User: A glutamate sits among leucines on a helix of my target, a putative Holliday junction resolvase. How do swaps change a nanobody's fit there?

The target is: MIPPEYAYDILAIDPGTDTLGASLLRLDVRVEDIELLYAGTWHASRRYDPDGDIALGYGNRAARIQEHRRSLTTLLQEYQPQAVACETPFIGRFKQSGMALSELFSAIQTTVIDFDPTVSFLGVDNRSAKRAVGIMTSRVGKDDVRQKVLNLMNITPRNGVVLANLDEHAIDSIAVGYFAAELLFEEWRILDDHRNGKVGTKRR

The starting nanobody is: QLQLVESGGGLVQAGGSMRLSCAASGSTYLTTMGWHRQAPGKQRELVAAIFLKLTFNDDSVKGRFTISRDNTKNTVYLQMNSLKVEDTAVYYCARTKSQGPEPDYWGQGTQVTVSS

Modelled complex:
Amino acid sequence: MIPPEYAYDILAIDPGTDTLGASLLRLDVRVEDIELLYAGTWHASRRYDPDGDIALGYGNRAARIQEHRRSLTTLLQEYQPQAVACETPFIGRFKQSGMALSELFSAIQTTVIDFDPTVSFLGVDNRSAKRAVGIMTSRVGKDDVRQKVLNLMNITPRNGVVLANLDEHAIDSIAVGYFAAELLFEEWRILDDHRNGKVGTKRR
Amino acid sequence: QLQLVESGGGLVQAGGSMRLSCAASGSTYLTTMGWHRQAPGKQRELVAAIFLKLTFNDDSVKGRFTISRDNTKNTVYLQMNSLKVEDTAVYYCARTKSQGPEPDYWGQGTQVTVSS
Repeated sequence: MIPPEYAYDILAIDPGTDTLGASLLRLDVRVEDIELLYAGTWHASRRYDPDGDIALGYGNRAARIQEHRRSLTTLLQEYQPQAVACETPFIGRFKQSGMALSELFSAIQTTVIDFDPTVSFLGVDNRSAKRAVGIMTSRVGKDDVRQKVLNLMNITPRNGVVLANLDEHAIDSIAVGYFAAELLFEEWRILDDHRNGKVGTKRR
Repeated sequence: QLQLVESGGGLVQAGGSMRLSCAASGSTYLTTMGWHRQAPGKQRELVAAIFLKLTFNDDSVKGRFTISRDNTKNTVYLQMNSLKVEDTAVYYCARTKSQGPEPDYWGQGTQVTVSS
């Protein structure tokens, strides 16, 4: 059991217009270990009602966004994380898919604020998430990310999570969460070094 | 360019309490905000820091000092309880970029004097 003062929970999100990849990472900042407490994919395209009031009055995209907000709220309520890490969209000026992902990113952030504005929110670009799991080349196939995540040595699945059974959306959310975890581990190391007088190497 | 302005320092008797404030003129998102102190004849030392709700306290102030952040005011606080004469110092607010080794912005400092 991780002492509460060293435990840090991150809910990681890979947002898609039709799917929401999500994972819950519990960090032990002392030893840089991660427990993966949840990982899965929520399918808004299968769950919204295309004949419901939101779809009829506001359109199918709005209805899918509201389903994602409901799914995220369920995860926030269940896991009560200290932080949410969410992949940022790439926005080409003239691309409709970039606009849809931007709307979803904003909706996710607003949902976190509405739930608890003290929860930290971290945007993570795709390249940063990939580099965090060890992808250093610009040429990346979907199986490259999966392979790297499956080989991470400091992640222990819990609660019946089986990494090999996760789809690409859940896997990508783990890469997002892993970037956030490394950020916190590195910051803890820096602060811990200050306590021991190591920062700015002193002349003796 | 980020500006940090400390306030709340002054004279207090030992055993008393005091709260320091550090108002930031720009965003401190994804940065470590910290309080450092420098007593006469001593080197400046980190007292407390905060990053994404992760908090750190030096052992000398653990249990007595609490760092916190109020995002609505873009302000970081240091609540100092059970003050000792040894806490007498100039206290500086500082900002460090994430993963940076040293602060890149400092306030001008506020004097805290603890009398016996």

Model: All structures and outcomes here come from computational predictions of the interface, not from measurements. Numbering is sequential along each chain, with no antibody scheme. Each round is compared with the running best, initially the starting nanobody.

User: What does F51I do?

Model: The binder's Phe51, in CDR2, rests against the target's Leu183, Leu184 and that glutamate, Glu187. Isoleucine is expected to hurt, so Phe51 stays. The variant has no reliable pose, but a smaller, branched side chain may cover this patch less well.

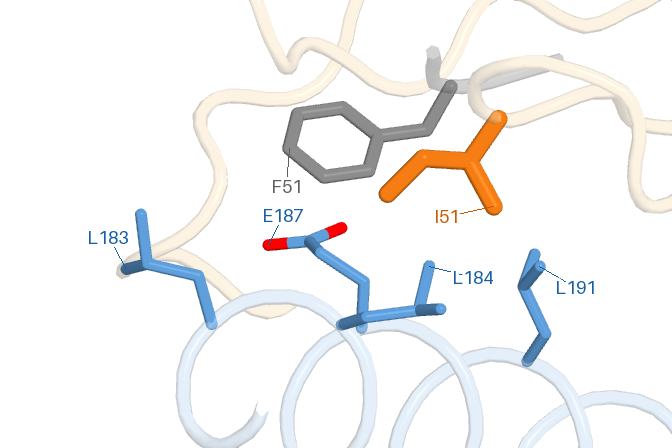
F51I is shown with the old side chain gray, the new one orange, and target residues Leu183, Leu184, Glu187 and Leu191 blue. Each close-up shows one of several predicted models, with close polar atoms joined by dashes; the discussion ignores those that don't recur across predictions.

User: And Y29M?

Model: Tyr29, in the binder's CDR1, hydrogen-bonds to the backbone of target Phe121. This swap is expected to hurt and is dropped. The model cannot place the variant confidently, though losing tyrosine's hydroxyl is a plausible cause.

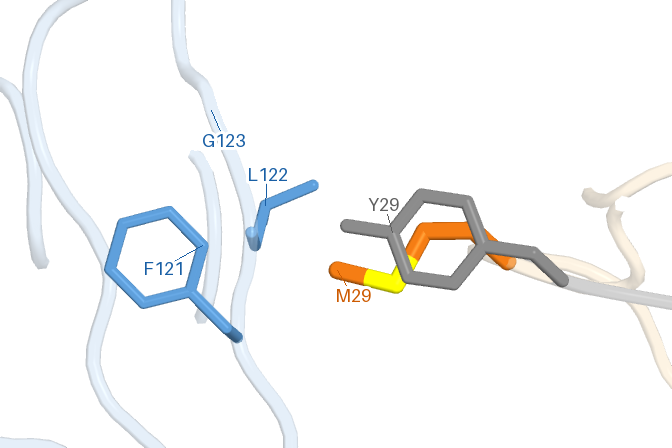
Y29M appears beside target Phe121, Leu122 and Gly123.

User: How about P101Y, in CDR3?

Model: The binder's Pro101 only grazes target His194 and Val199. Tyrosine is expected to help, and it joins the running best. It lies against target Ile190, Gly200 and Lys202 and makes a backbone hydrogen bond with His194, while binder Gln99 loses contact with target Leu183. The larger ring probably reaches surface that proline cannot.

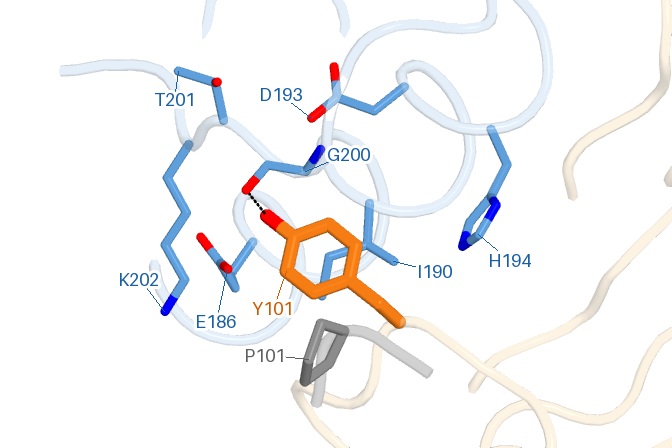
P101Y is drawn with target residues including Ile190, His194, Gly200 and Lys202.

User: What happens with N57Y?

Model: Asn57, in the binder's CDR2, just brushes target Arg195. The swap is expected to help and is carried forward. Tyr57 forms a backbone hydrogen bond with Arg195, and binder Leu52 gains one with target Ser120. Meanwhile, binder Lys62 comes near the similarly charged Arg195, and binder Tyr101 leaves target Lys202. Since the new bonds involve backbone, the benefit may come from how the loop settles.

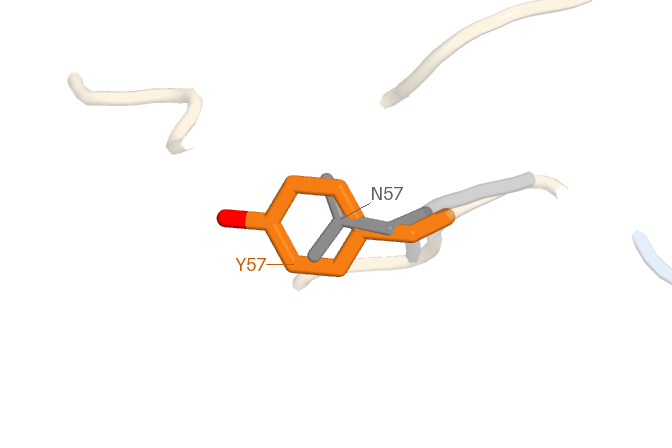
N57Y is shown with no target residue near enough to draw.

User: What about F51V?

Model: Binder Phe51 still covers target Leu183, Leu184 and Glu187. Valine is expected to hurt badly, leaving the running best unchanged. No trustworthy pose emerges, but as with isoleucine, a short branched side chain seems a poor substitute for the flat ring.

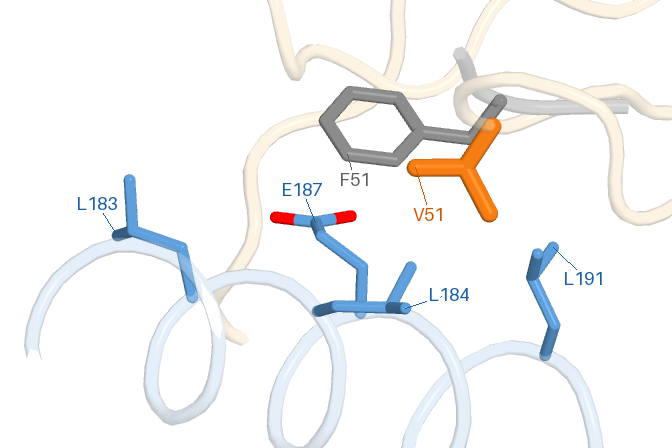
F51V appears with target Leu183, Leu184, Glu187 and Leu191.

User: Suppose one round combines K53G, L54I and Y101G.

Model: Binder Lys53 touches target Gln82 and hydrogen-bonds to Thr118. Binder Leu54 nestles among target Tyr8, Val29, Leu184 and Trp188, while binder Tyr101 meets target Ile190 and His194. Together the swaps are expected to hurt a great deal, and the set is discarded.

Ile54 keeps the same neighbours, but Gly53 only skims target Tyr8 and Ser120, and Gly101 scarcely reaches His194. The backbone bonds gained with N57Y disappear, although binder Leu52 picks up target Leu184 and binder Gln99 bonds to target Glu186. Lost packing and looser loops could both contribute, and this round cannot single out one swap.

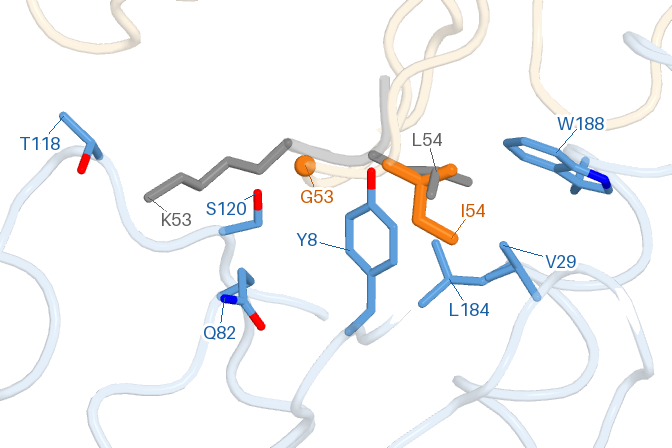
L54I and K53G are drawn with target residues including Tyr8, Thr118, Leu184 and Trp188.

User: What does T31D do?

Model: Thr31, in the binder's CDR1, has no lasting contact with the target. Aspartate is expected to help, so it enters the running best. It makes no steady contact either, while binder Leu30 and Gln99 lose their packing against target Leu122 and Glu186, respectively. The contacts do not explain this gain.

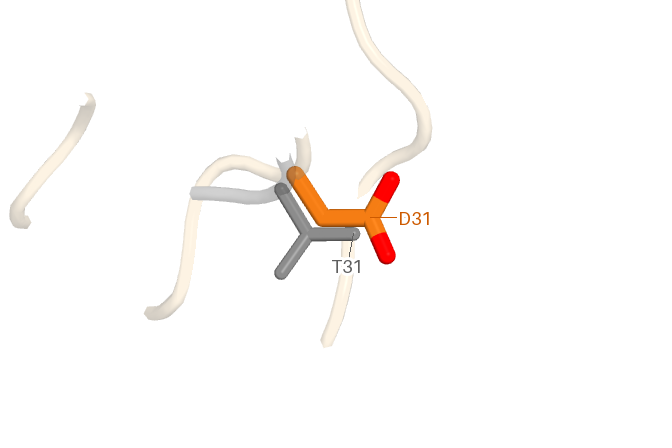
T31D is shown with no target residue within drawing range.

User: And Q99G?

Model: The binder's Gln99 has a backbone hydrogen bond with target Glu187. Glycine is expected to make little difference, so it is not adopted in this round. Gly99 holds no steady contact, which suggests that glutamine contributes little here.

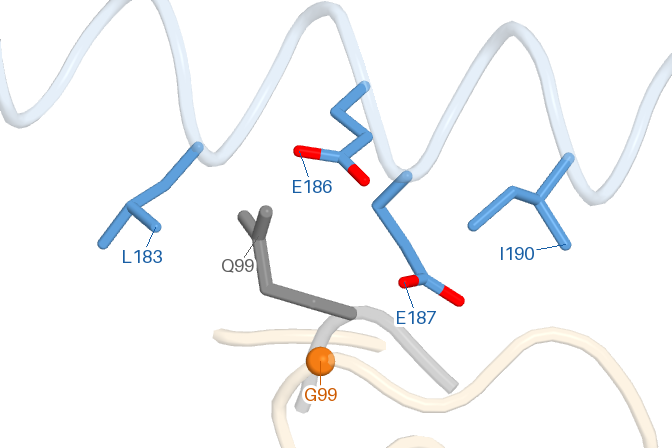
Q99G appears with target Leu183, Glu186, Glu187 and Ile190.

User: What about Y101G on its own?

Model: In the running best, Tyr101 lies against target Ile190, Asp193, His194 and Gly200, with a backbone hydrogen bond to His194. Removing the ring is expected to hurt, and tyrosine stays. Gly101 keeps the bond but loses the packing, while binder Gln99 regains contact with target Glu186. As in the comparison with proline, the ring itself appears to matter.

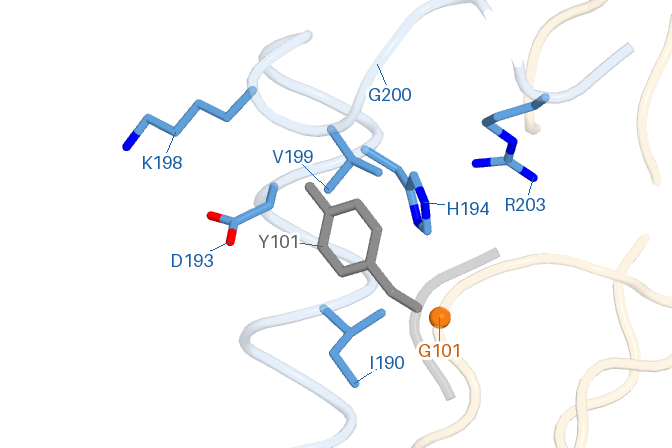
Y101G is drawn with target residues including Ile190, Asp193, His194 and Gly200.

User: How does S98W fare?

Model: Ser98, in the binder's CDR3, makes only glancing contact with target Glu187. Tryptophan is expected to hurt severely and is set aside. Its contacts are unknown without a dependable pose, but there may be too little room beside the helix for such bulk.

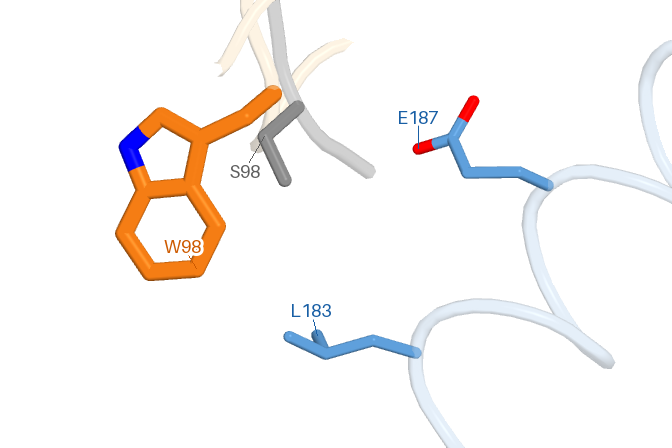
S98W is overlaid on the earlier design's pose, beside target Leu183 and Glu187.

User: And Q99N?

Model: Binder Gln99 again starts with its backbone bond to target Glu187. Asparagine is expected to neither help nor hurt, so the running best stands. Asn99 has no persistent contact, and binder Thr32 gains packing against Glu187. Like glycine, it points to a tolerant position.

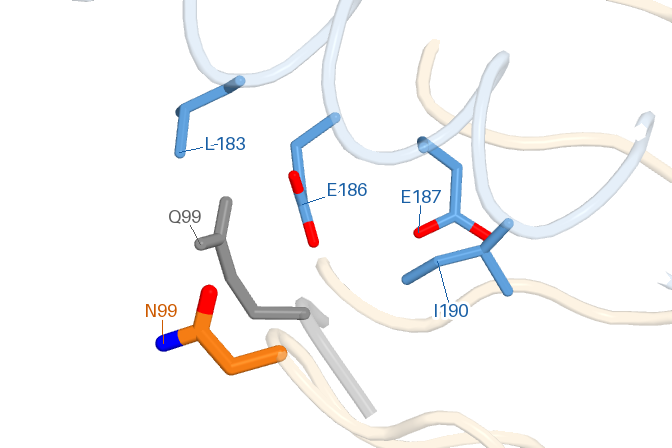
Q99N is shown with target Leu183, Glu186, Glu187 and Ile190.

User: What happens with T32A?

Model: Thr32, in the binder's CDR1, hydrogen-bonds to target Glu187 and leans on Leu191. This swap is expected to hurt greatly, so threonine remains. Ala32 hardly reaches Glu187 and loses Leu191. Threonine probably suits this mixed surface by offering a hydroxyl to the carboxylate and a methyl group to the leucine.

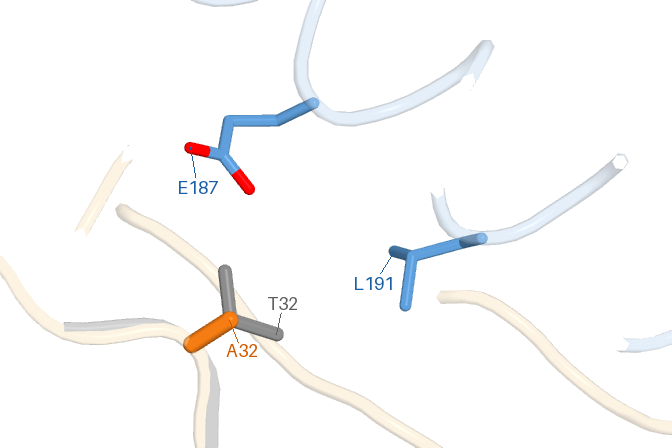
T32A appears beside target Glu187 and Leu191.

User: What about K53G, Q99G and G100S together?

Model: Binder Lys53 contacts target Gln82 and hydrogen-bonds to Thr118, binder Gln99 has its backbone bond to target Glu187, and binder Gly100 grazes target Ile190. The combination is expected to help, and all three swaps are kept.

Gly53 only brushes target Tyr8 and Ser120, Gly99 retains the backbone bond, and Ser100 still just grazes Ile190. Binder Ser98 now hydrogen-bonds to Glu187, so CDR3 may sit better against the helix. No single swap can take the credit, and Q99G alone is roughly neutral.

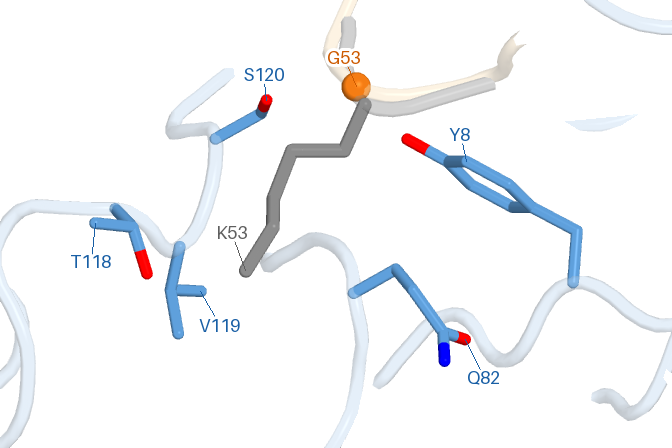
K53G is drawn with target Tyr8, Gln82, Thr118, Val119 and Ser120.

User: How about F51R?

Model: Binder Phe51 spans target Leu183, Leu184 and Glu187. Arginine is expected to hurt substantially and is not kept. It forms a salt bridge with Glu187 but loses the leucines, and binder Ser98 and Gly99 lose their bonds to that glutamate. The charge pair apparently cannot repay those losses, and all three replacements suggest that this patch prefers the aromatic ring.

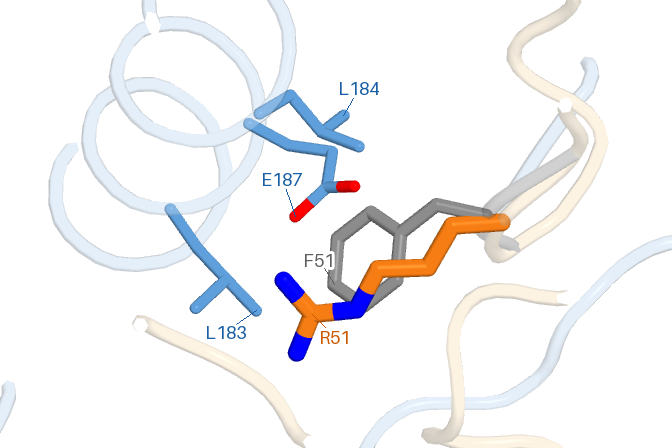
F51R is shown against target Leu183, Leu184 and Glu187.

User: And F56I?

Model: Phe56, in the binder's CDR2, sits against target Trp188, Leu191, Asp192 and Arg195. The swap is expected to hurt, so phenylalanine stays. Ile56 touches the same residues, but binder Asp59 loses its salt bridge with Arg195. The ring may fill the space better and help position that arginine.

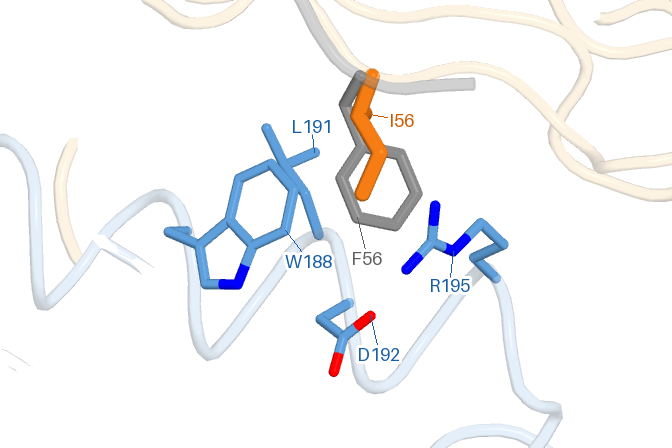
F56I appears with target Trp188, Leu191, Asp192 and Arg195.

User: Which design comes out best overall?

Model: The one carrying T31D, K53G, N57Y, Q99G, G100S and P101Y. It is predicted to be far better than the start, with a confidently modelled interface.

Its sequence is: QLQLVESGGGLVQAGGSMRLSCAASGSTYLDTMGWHRQAPGKQRELVAAIFLGLTFYDDSVKGRFTISRDNTKNTVYLQMNSLKVEDTAVYYCARTKSGSYEPDYWGQGTQVTVSS

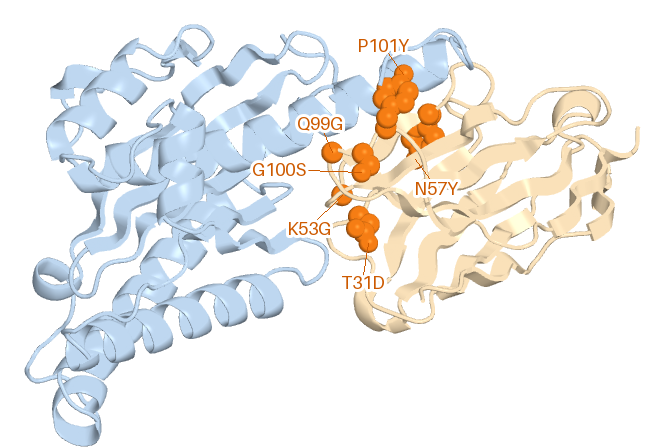
The whole final complex shows the target in pale blue and the binder in pale orange, with side chains that differ from the start as orange spheres.

User: So what does this target want from a binder?

Model: The predictions favor aromatic rings along the target's helix: binder Phe51 over Leu183 and Leu184, binder Phe56 against Trp188 and Leu191, and binder Tyr101 on Ile190. Around target Glu187 they favor small, neutral hydrogen-bond partners, especially binder Thr32, joined by Ser98 and the backbone of Gly99.

They also prefer binder Tyr29 to methionine beside the target's strand at Phe121. Binder Tyr57 and Asp31 are favored for less clear reasons. Binder Leu52's backbone bonds, Leu54's hydrophobic packing and Asp59's salt bridge add to the modelled interface, though no round tests them alone.

The predictions argue against trimming the rings, putting arginine at binder position 51, crowding position 98 with tryptophan, or reducing Thr32 to alanine. Position 99 leaves more freedom, accepting glutamine, asparagine or glycine about equally.